# Mutating a nanobody against a HicA family toxin

The starting design was a 118-residue nanobody (VHH) modelled against a type II toxin-antitoxin HicA family toxin from the Parcubacteria group.

Target sequence: MPEEDKIQRKELWRSLNNVRQGDWEKAGKRLGLDVFRYYGKGDHYVIRDPAYPDPSDYRGLITTVDKALNKISNQKIFKQILNCGIPEDNIWRALKMLK

Starting nanobody: QVQLVESGGGLVQAGGSLRLSCAASRSDYSMFRVGWYRQAPGKQRELVADIRSNRGINYADSVKGRFTIARDNAKNTAYLQMNSLKPEDTAVYYCNAWVIYGFALFLWGQGTQVTVSS

Residues are numbered sequentially along each chain, without an antibody numbering scheme. All structures and outcomes here were computed, and none was checked by experiment.

The nanobody sat against several target loops and adjoining helix ends. In CDR1, Phe32 rested on target Pro87, while Arg33 formed a salt bridge with target Asp49 and hydrogen-bonded to the Cys84 backbone. CDR2 bonded to the target backbone at Leu82, Asn83 and Gly85. In CDR3, Trp98 lay against target Leu31, Gly32, Leu33, Pro50 and Ile86. Nanobody Phe106 and framework Tyr37 and Trp108 covered the target stretch from Pro50 to Tyr52.

Each trial was compared with the template, the best design up to that point.

## Trial 1: Y29F and N54E

With Y29F and N54E, predicted binding was weaker. Tyr29 in CDR1 had made no steady contact, while Asn54 in CDR2 had hydrogen-bonded to the backbone of target Leu82. The variant had no reliable placement, so neither mutation could be singled out, and both were dropped.

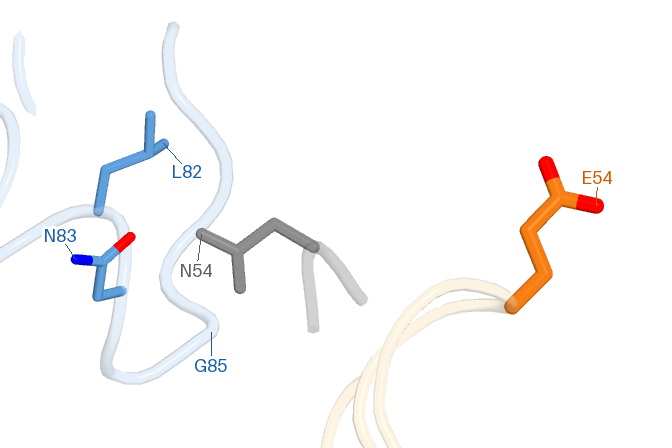
N54E overlaid on the earlier pose near target Leu82, Asn83 and Gly85, with the old side chain gray, the new one orange and target residues blue. In every panel, a dashed line is a polar contact in that particular model; the text counts only contacts that most of the models share.

## Trial 2: S53T

S53T in CDR2 was predicted to be neutral, and the template stayed. Serine had hydrogen-bonded to the backbone of target Gly85, which threonine only grazed. That particular bond therefore seemed dispensable.

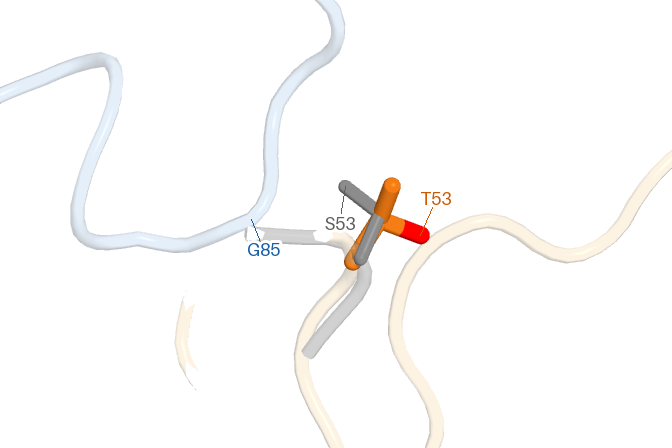
S53T beside target Gly85.

## Trial 3: S53G

S53G came out behind in the prediction and was discarded. Glycine removed the hydroxyl beside target Gly85, and the complex could not be modelled with confidence. Since threonine was tolerated without the hydrogen bond, added loop flexibility may have been the cost.

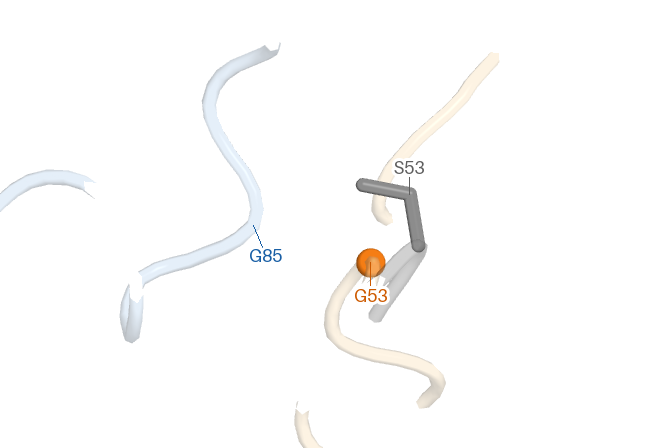
S53G overlaid on the earlier pose beside target Gly85.

## Trial 4: F32W and W98M

The calculation disfavored F32W with W98M, leaving the template unchanged. Nanobody Phe32 had rested on target Pro87, and Trp98 on the hydrophobic patch around target Leu33, Pro50 and Ile86. Enlarging one ring and replacing the other with a flexible chain left no dependable pose; either could have spoiled the fit.

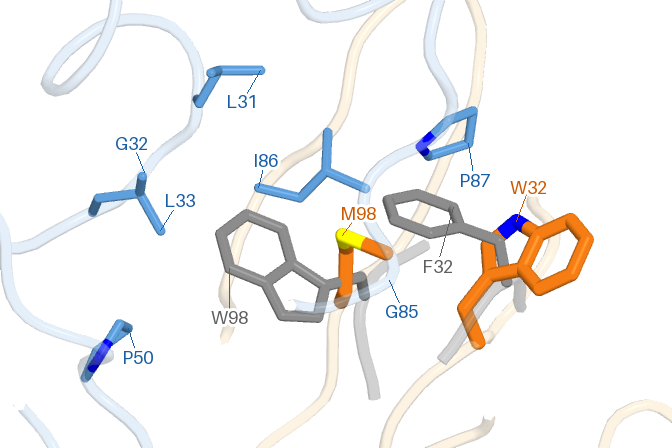
W98M and F32W with target Leu31, Leu33, Pro50, Ile86 and Pro87.

## Trial 5: R33Q and R55N

R33Q with R55N was less likely to bind, by the model, and was set aside. Nanobody Arg33 had engaged target Asp49 and Cys84, whereas Arg55 in CDR2 only brushed target Asn83. The variant's placement was uncertain. Losing the salt bridge was a plausible cause, though not isolated here.

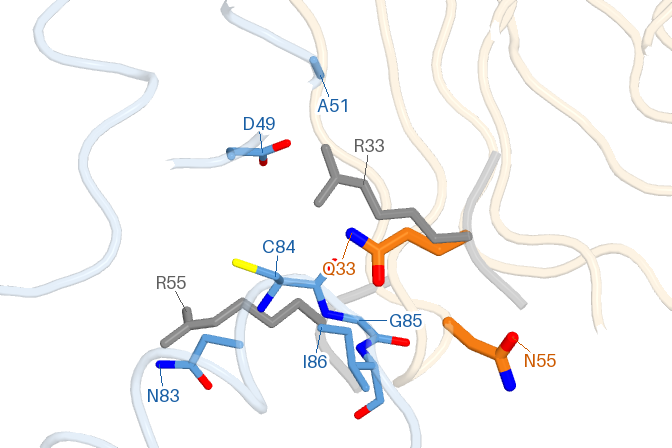
R33Q and R55N overlaid on the earlier pose near target Asp49, Asn83 and Cys84.

## Trial 6: S30R and S53E

S30R with S53E was predicted to be deleterious and was not kept. Ser30 in CDR1 had no steady partner, while nanobody Ser53 had bonded to target Gly85. No reliable pose emerged. Glutamate may have been too long or too charged for that spot, but the arginine could also have contributed.

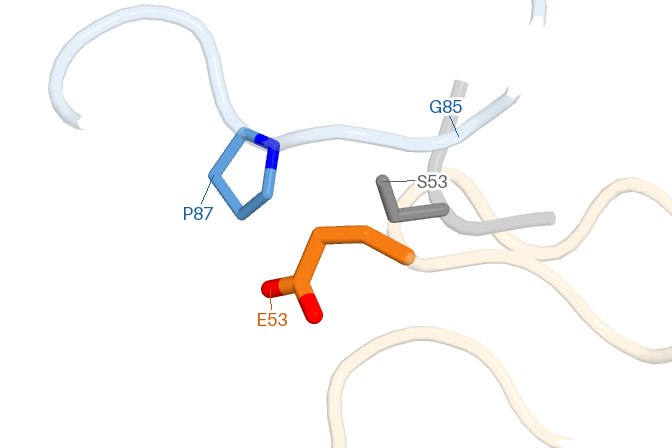
S53E near target Gly85 and Pro87.

## Trial 7: G56N and Y101N

G56N with Y101N came out far ahead in the prediction, and both entered the template. Gly56 in CDR2 had made no steady contact, but asparagine's amide could reach further, and Asn56 hydrogen-bonded to the backbone of target Asn83. Position 101 in CDR3 had no stable partner before or after. The new bond offered an explanation, although neither mutation was tested alone.

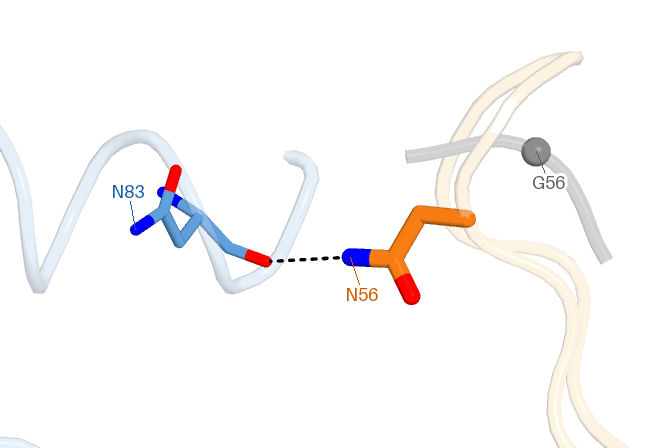
G56N beside target Asn83.

## Trial 8: R33H and F106I

Predicted binding was much weaker with R33H and F106I, so the template stood. Histidine, shorter and mostly uncharged, was a poor substitute for the arginine paired with target Asp49. Isoleucine removed the CDR3 ring lying on target Pro50 and Ala51. Without a trustworthy pose, the two effects could not be separated.

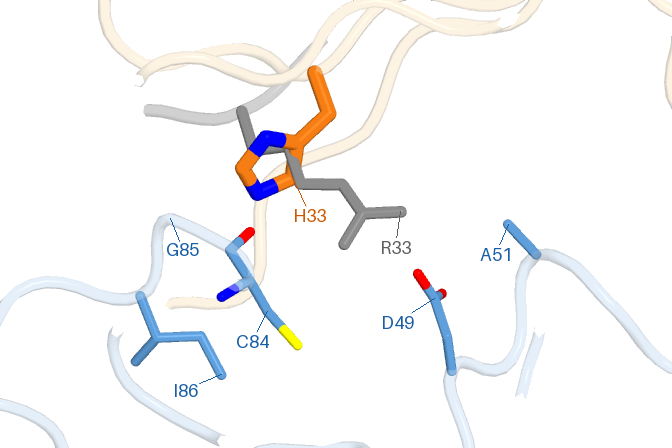
R33H near target Asp49, Cys84 and Gly85.

## Trial 9: F32Y and F106Y

F32Y with F106Y was strongly disfavored by the calculation and was dropped. Nanobody Phe32 had covered target Gly85, Ile86 and Pro87, and Phe106 had covered target Pro50 and Ala51. The variant found no convincing pose. Each ring gained a hydroxyl, which may have been costly to bury at either nonpolar site.

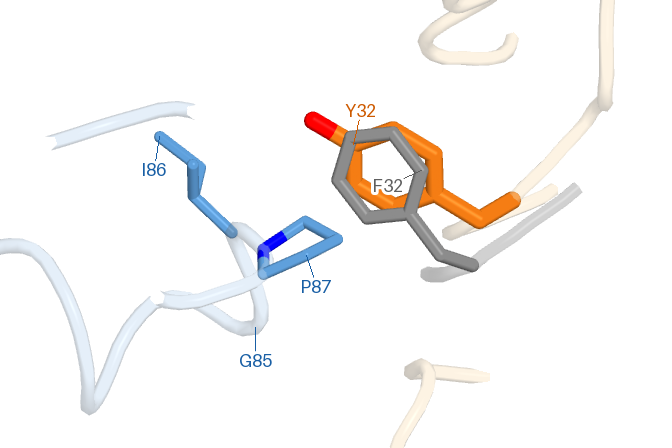
F32Y near target Gly85, Ile86 and Pro87.

## Trial 10: R33H and I100Y

R33H with I100Y fell far behind in the prediction, and neither was retained. The nanobody again lost the arginine bridging to target Asp49, while a larger ring replaced CDR3 Ile100 against target Asn90. The pose was unreliable. Suspicion of the histidine grew, but it had only appeared in pairs.

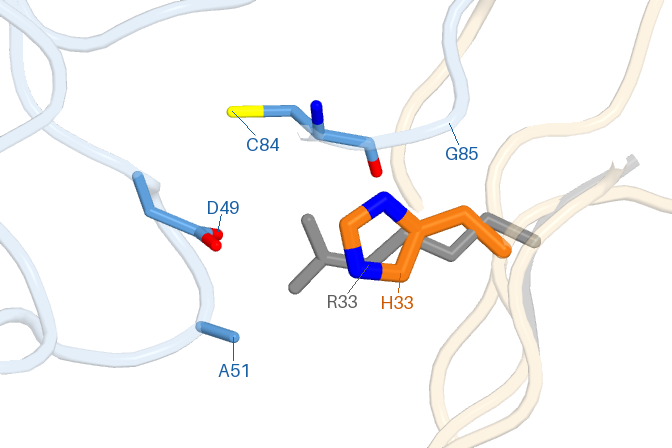
R33H overlaid on the earlier pose near target Asp49 and Cys84.

## Trial 11: R52Q

R52Q alone made the design far less likely to bind, by the model, and was discarded. In this template, CDR2 Arg52 formed its own salt bridge with target Asp49 and leaned on Cys84. Glutamine left no confident placement, suggesting that arginine's charge, reach or both mattered.

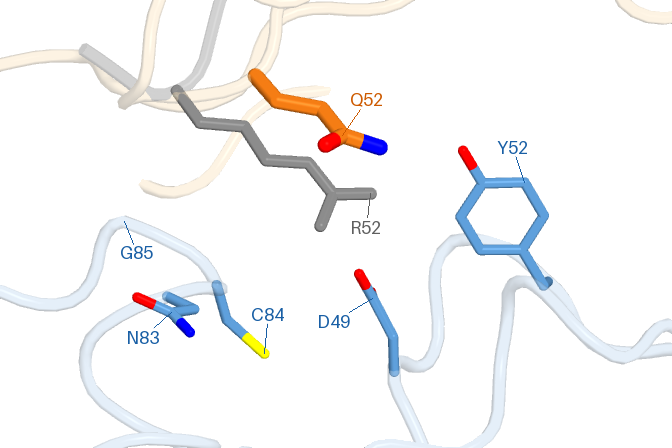
R52Q near target Asp49, Asn83 and Cys84.

## Trial 12: W98F

W98F was predicted to be beneficial and joined the template. Tryptophan had hydrogen-bonded to the backbone of target Leu31 and pressed on Leu33 and Pro50. Phenylalanine gave up that bond but contacted target Gly32, Leu33, Pro50 and Ile86.

Nanobody Ala104 gained a backbone-to-backbone hydrogen bond with target Arg30 and packing on Leu31, while nanobody Tyr37 left target Ala51. The smaller ring may have let CDR3 settle closer.

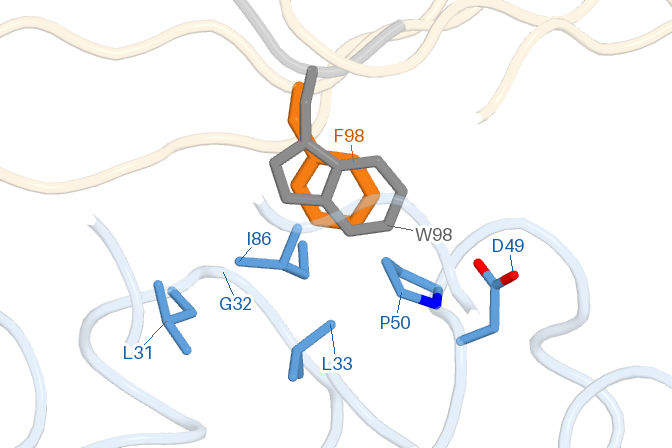
W98F among target Leu31, Gly32, Leu33, Pro50 and Ile86.

## Trial 13: F32K and F98I

F32K with F98I gave much weaker predicted binding and was not adopted. Nanobody Lys32 kept target Pro87 but lost Ile86. Nanobody Ile98 lost target Leu33 and Pro50, only skimming Cys84, Gly85 and Ile86. CDR3 made other contacts, but Ala104 lost its bond to target Arg30. An underfilled hydrophobic patch was a likely cause, though lysine may have shared the blame.

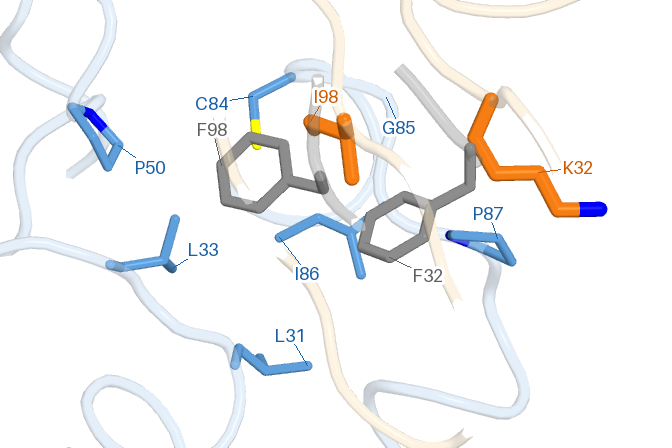
F98I and F32K with target Leu33, Pro50, Ile86 and Pro87.

## Trial 14: R33N

R33N was predicted to be strongly deleterious, so arginine stayed. Asparagine preserved the hydrogen bond to target Cys84 and the packing on Gly85, but not the salt bridge with Asp49. CDR2 traded backbone bonds, and nanobody Tyr37 lost its hydrogen bond to target Tyr52. This single mutation pointed to the charge pair as important, consistent with the glutamine and histidine variants.

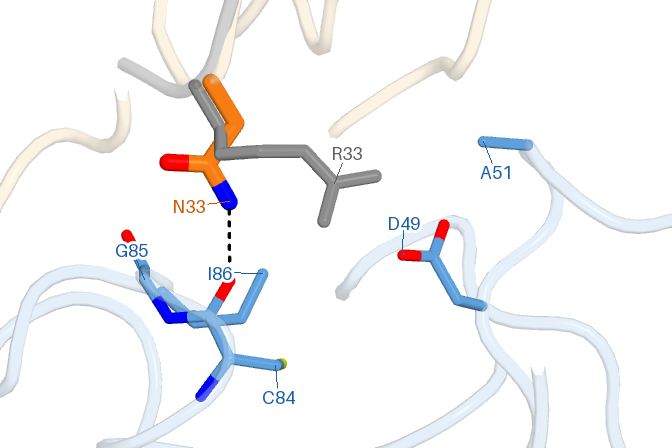
R33N near target Asp49, Cys84 and Gly85.

## Trial 15: N54E

The calculation favored N54E, which was carried forward. Neither residue at this CDR2 position touched the target steadily, so contacts did not explain the gain. Trial 1 had paired the same mutation with Y29F, on a template where Asn54 still bonded to target Leu82; either difference could account for the opposite outcome.

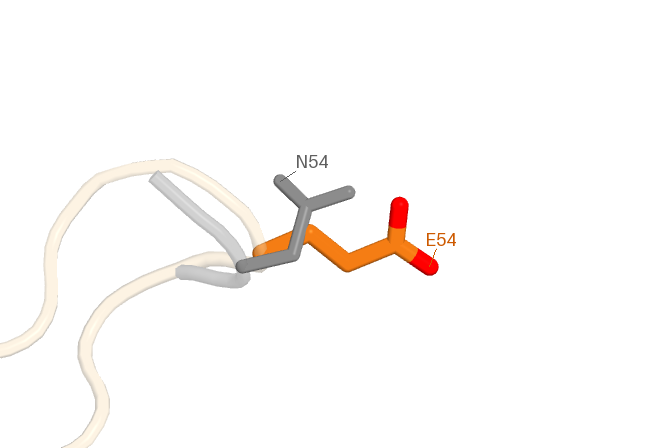
N54E, with no target residue close enough to draw.

## Trial 16: F32L and L105I

Predicted binding was stronger with F32L and L105I, and both were kept. Nanobody Leu32 retained target Pro87 while giving up Ile86. In CDR3, Ile105 lightly touched target Gly32, where leucine had made no steady contact. Hydrogen bonds appeared from nanobody Arg52 to the target Asn83 backbone, and between the backbones of nanobody Ala104 and target Gly32. Better loop seating may have helped, with neither mutation isolated.

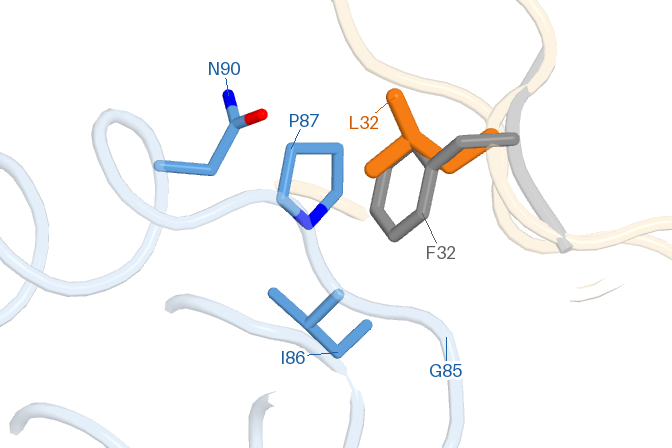
F32L near target Ile86 and Pro87.

## Trial 17: F103L

F103L came out about level in the prediction, so phenylalanine remained. Both side chains lay against target Arg30, suggesting that this CDR3 position did not need an aromatic ring.

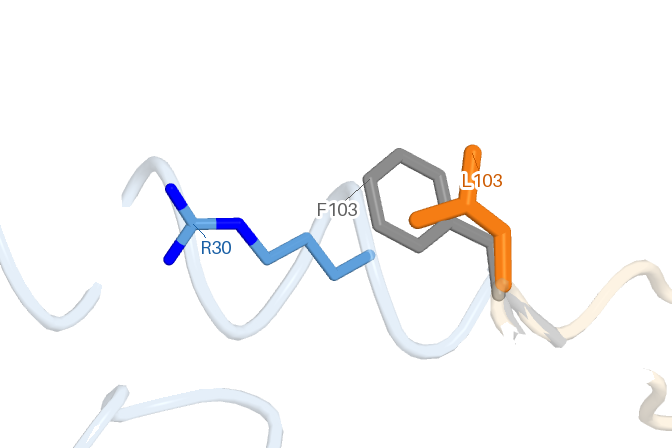
F103L beside target Arg30.

## Trial 18: F98W

F98W was far less likely to bind, by the model, and was dropped. Tryptophan kept phenylalanine's contacts with target Leu33, Pro50 and Ile86, added Cys84 and hydrogen-bonded to the Leu31 backbone. However, nanobody Ala104 lost its backbone bond to target Gly32. As trial 12 had suggested, the larger ring may have hindered CDR3's approach.

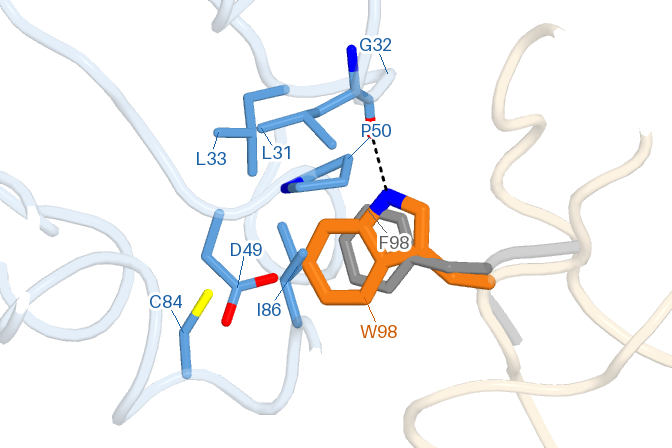
F98W among target Leu31, Gly32, Leu33, Pro50 and Ile86.

## Trial 19: F98Y

F98Y was heavily disfavored by the calculation and was not kept. Tyrosine left target Leu33 and Pro50, lying on Ile86 and Pro87 and hydrogen-bonding to Asn90. Despite new packing elsewhere, nanobody Phe103 and Ala104 lost their contacts with target Arg30. The hydroxyl's need for a polar partner may have drawn the ring out of position.

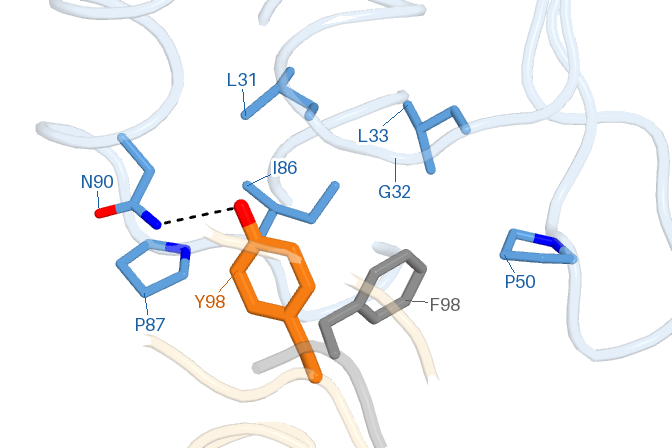
F98Y with target Leu33, Pro50, Ile86, Pro87 and Asn90.

## The final design and what the target wants

The best design came from trial 16 and carried F32L, N54E, G56N, W98F, Y101N and L105I. Its interface was modelled confidently, and its predicted binding was far stronger than the starting design's.

Final nanobody: QVQLVESGGGLVQAGGSLRLSCAASRSDYSMLRVGWYRQAPGKQRELVADIRSERNINYADSVKGRFTIARDNAKNTAYLQMNSLKPEDTAVYYCNAFVINGFAIFLWGQGTQVTVSS

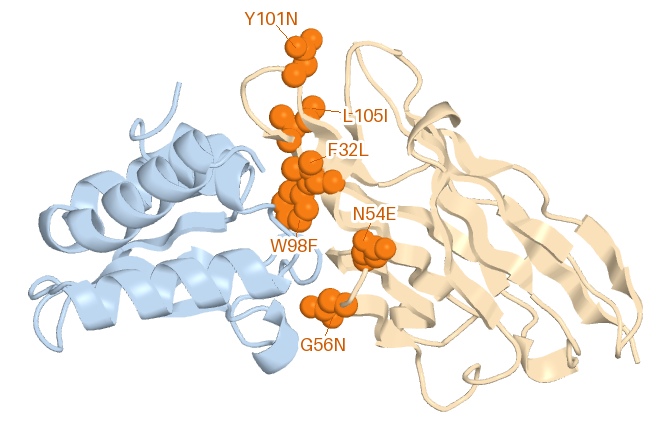
The final complex, with the target pale blue, the nanobody pale orange and side chains that differ from the start as orange spheres.

The predictions favored phenylalanine at nanobody position 98, against target Leu33, Pro50 and Ile86, with the Ala104 backbone bonded to target Arg30 and Gly32. They favored arginine at nanobody position 33, paired with target Asp49, and at position 52, beside the target Asn83–Gly85 stretch. Asn56, gained in a double mutation, also bonded to that stretch.

Around this core, the preferred designs had hydrophobic Leu32 or Phe32 on target Pro87, and kept aromatic Tyr37, Phe106 and Trp108 over target Pro50 to Tyr52. Nanobody position 53 accepted serine or threonine, and position 103 phenylalanine or leucine.

The predictions argued against shorter, neutral replacements for either arginine, tryptophan or tyrosine at nanobody position 98, and glycine at 53. Less certainly, because they appeared only in pairs, they discouraged non-aromatic residues at nanobody position 98, bulkier or charged ones at 32, and replacing Phe106.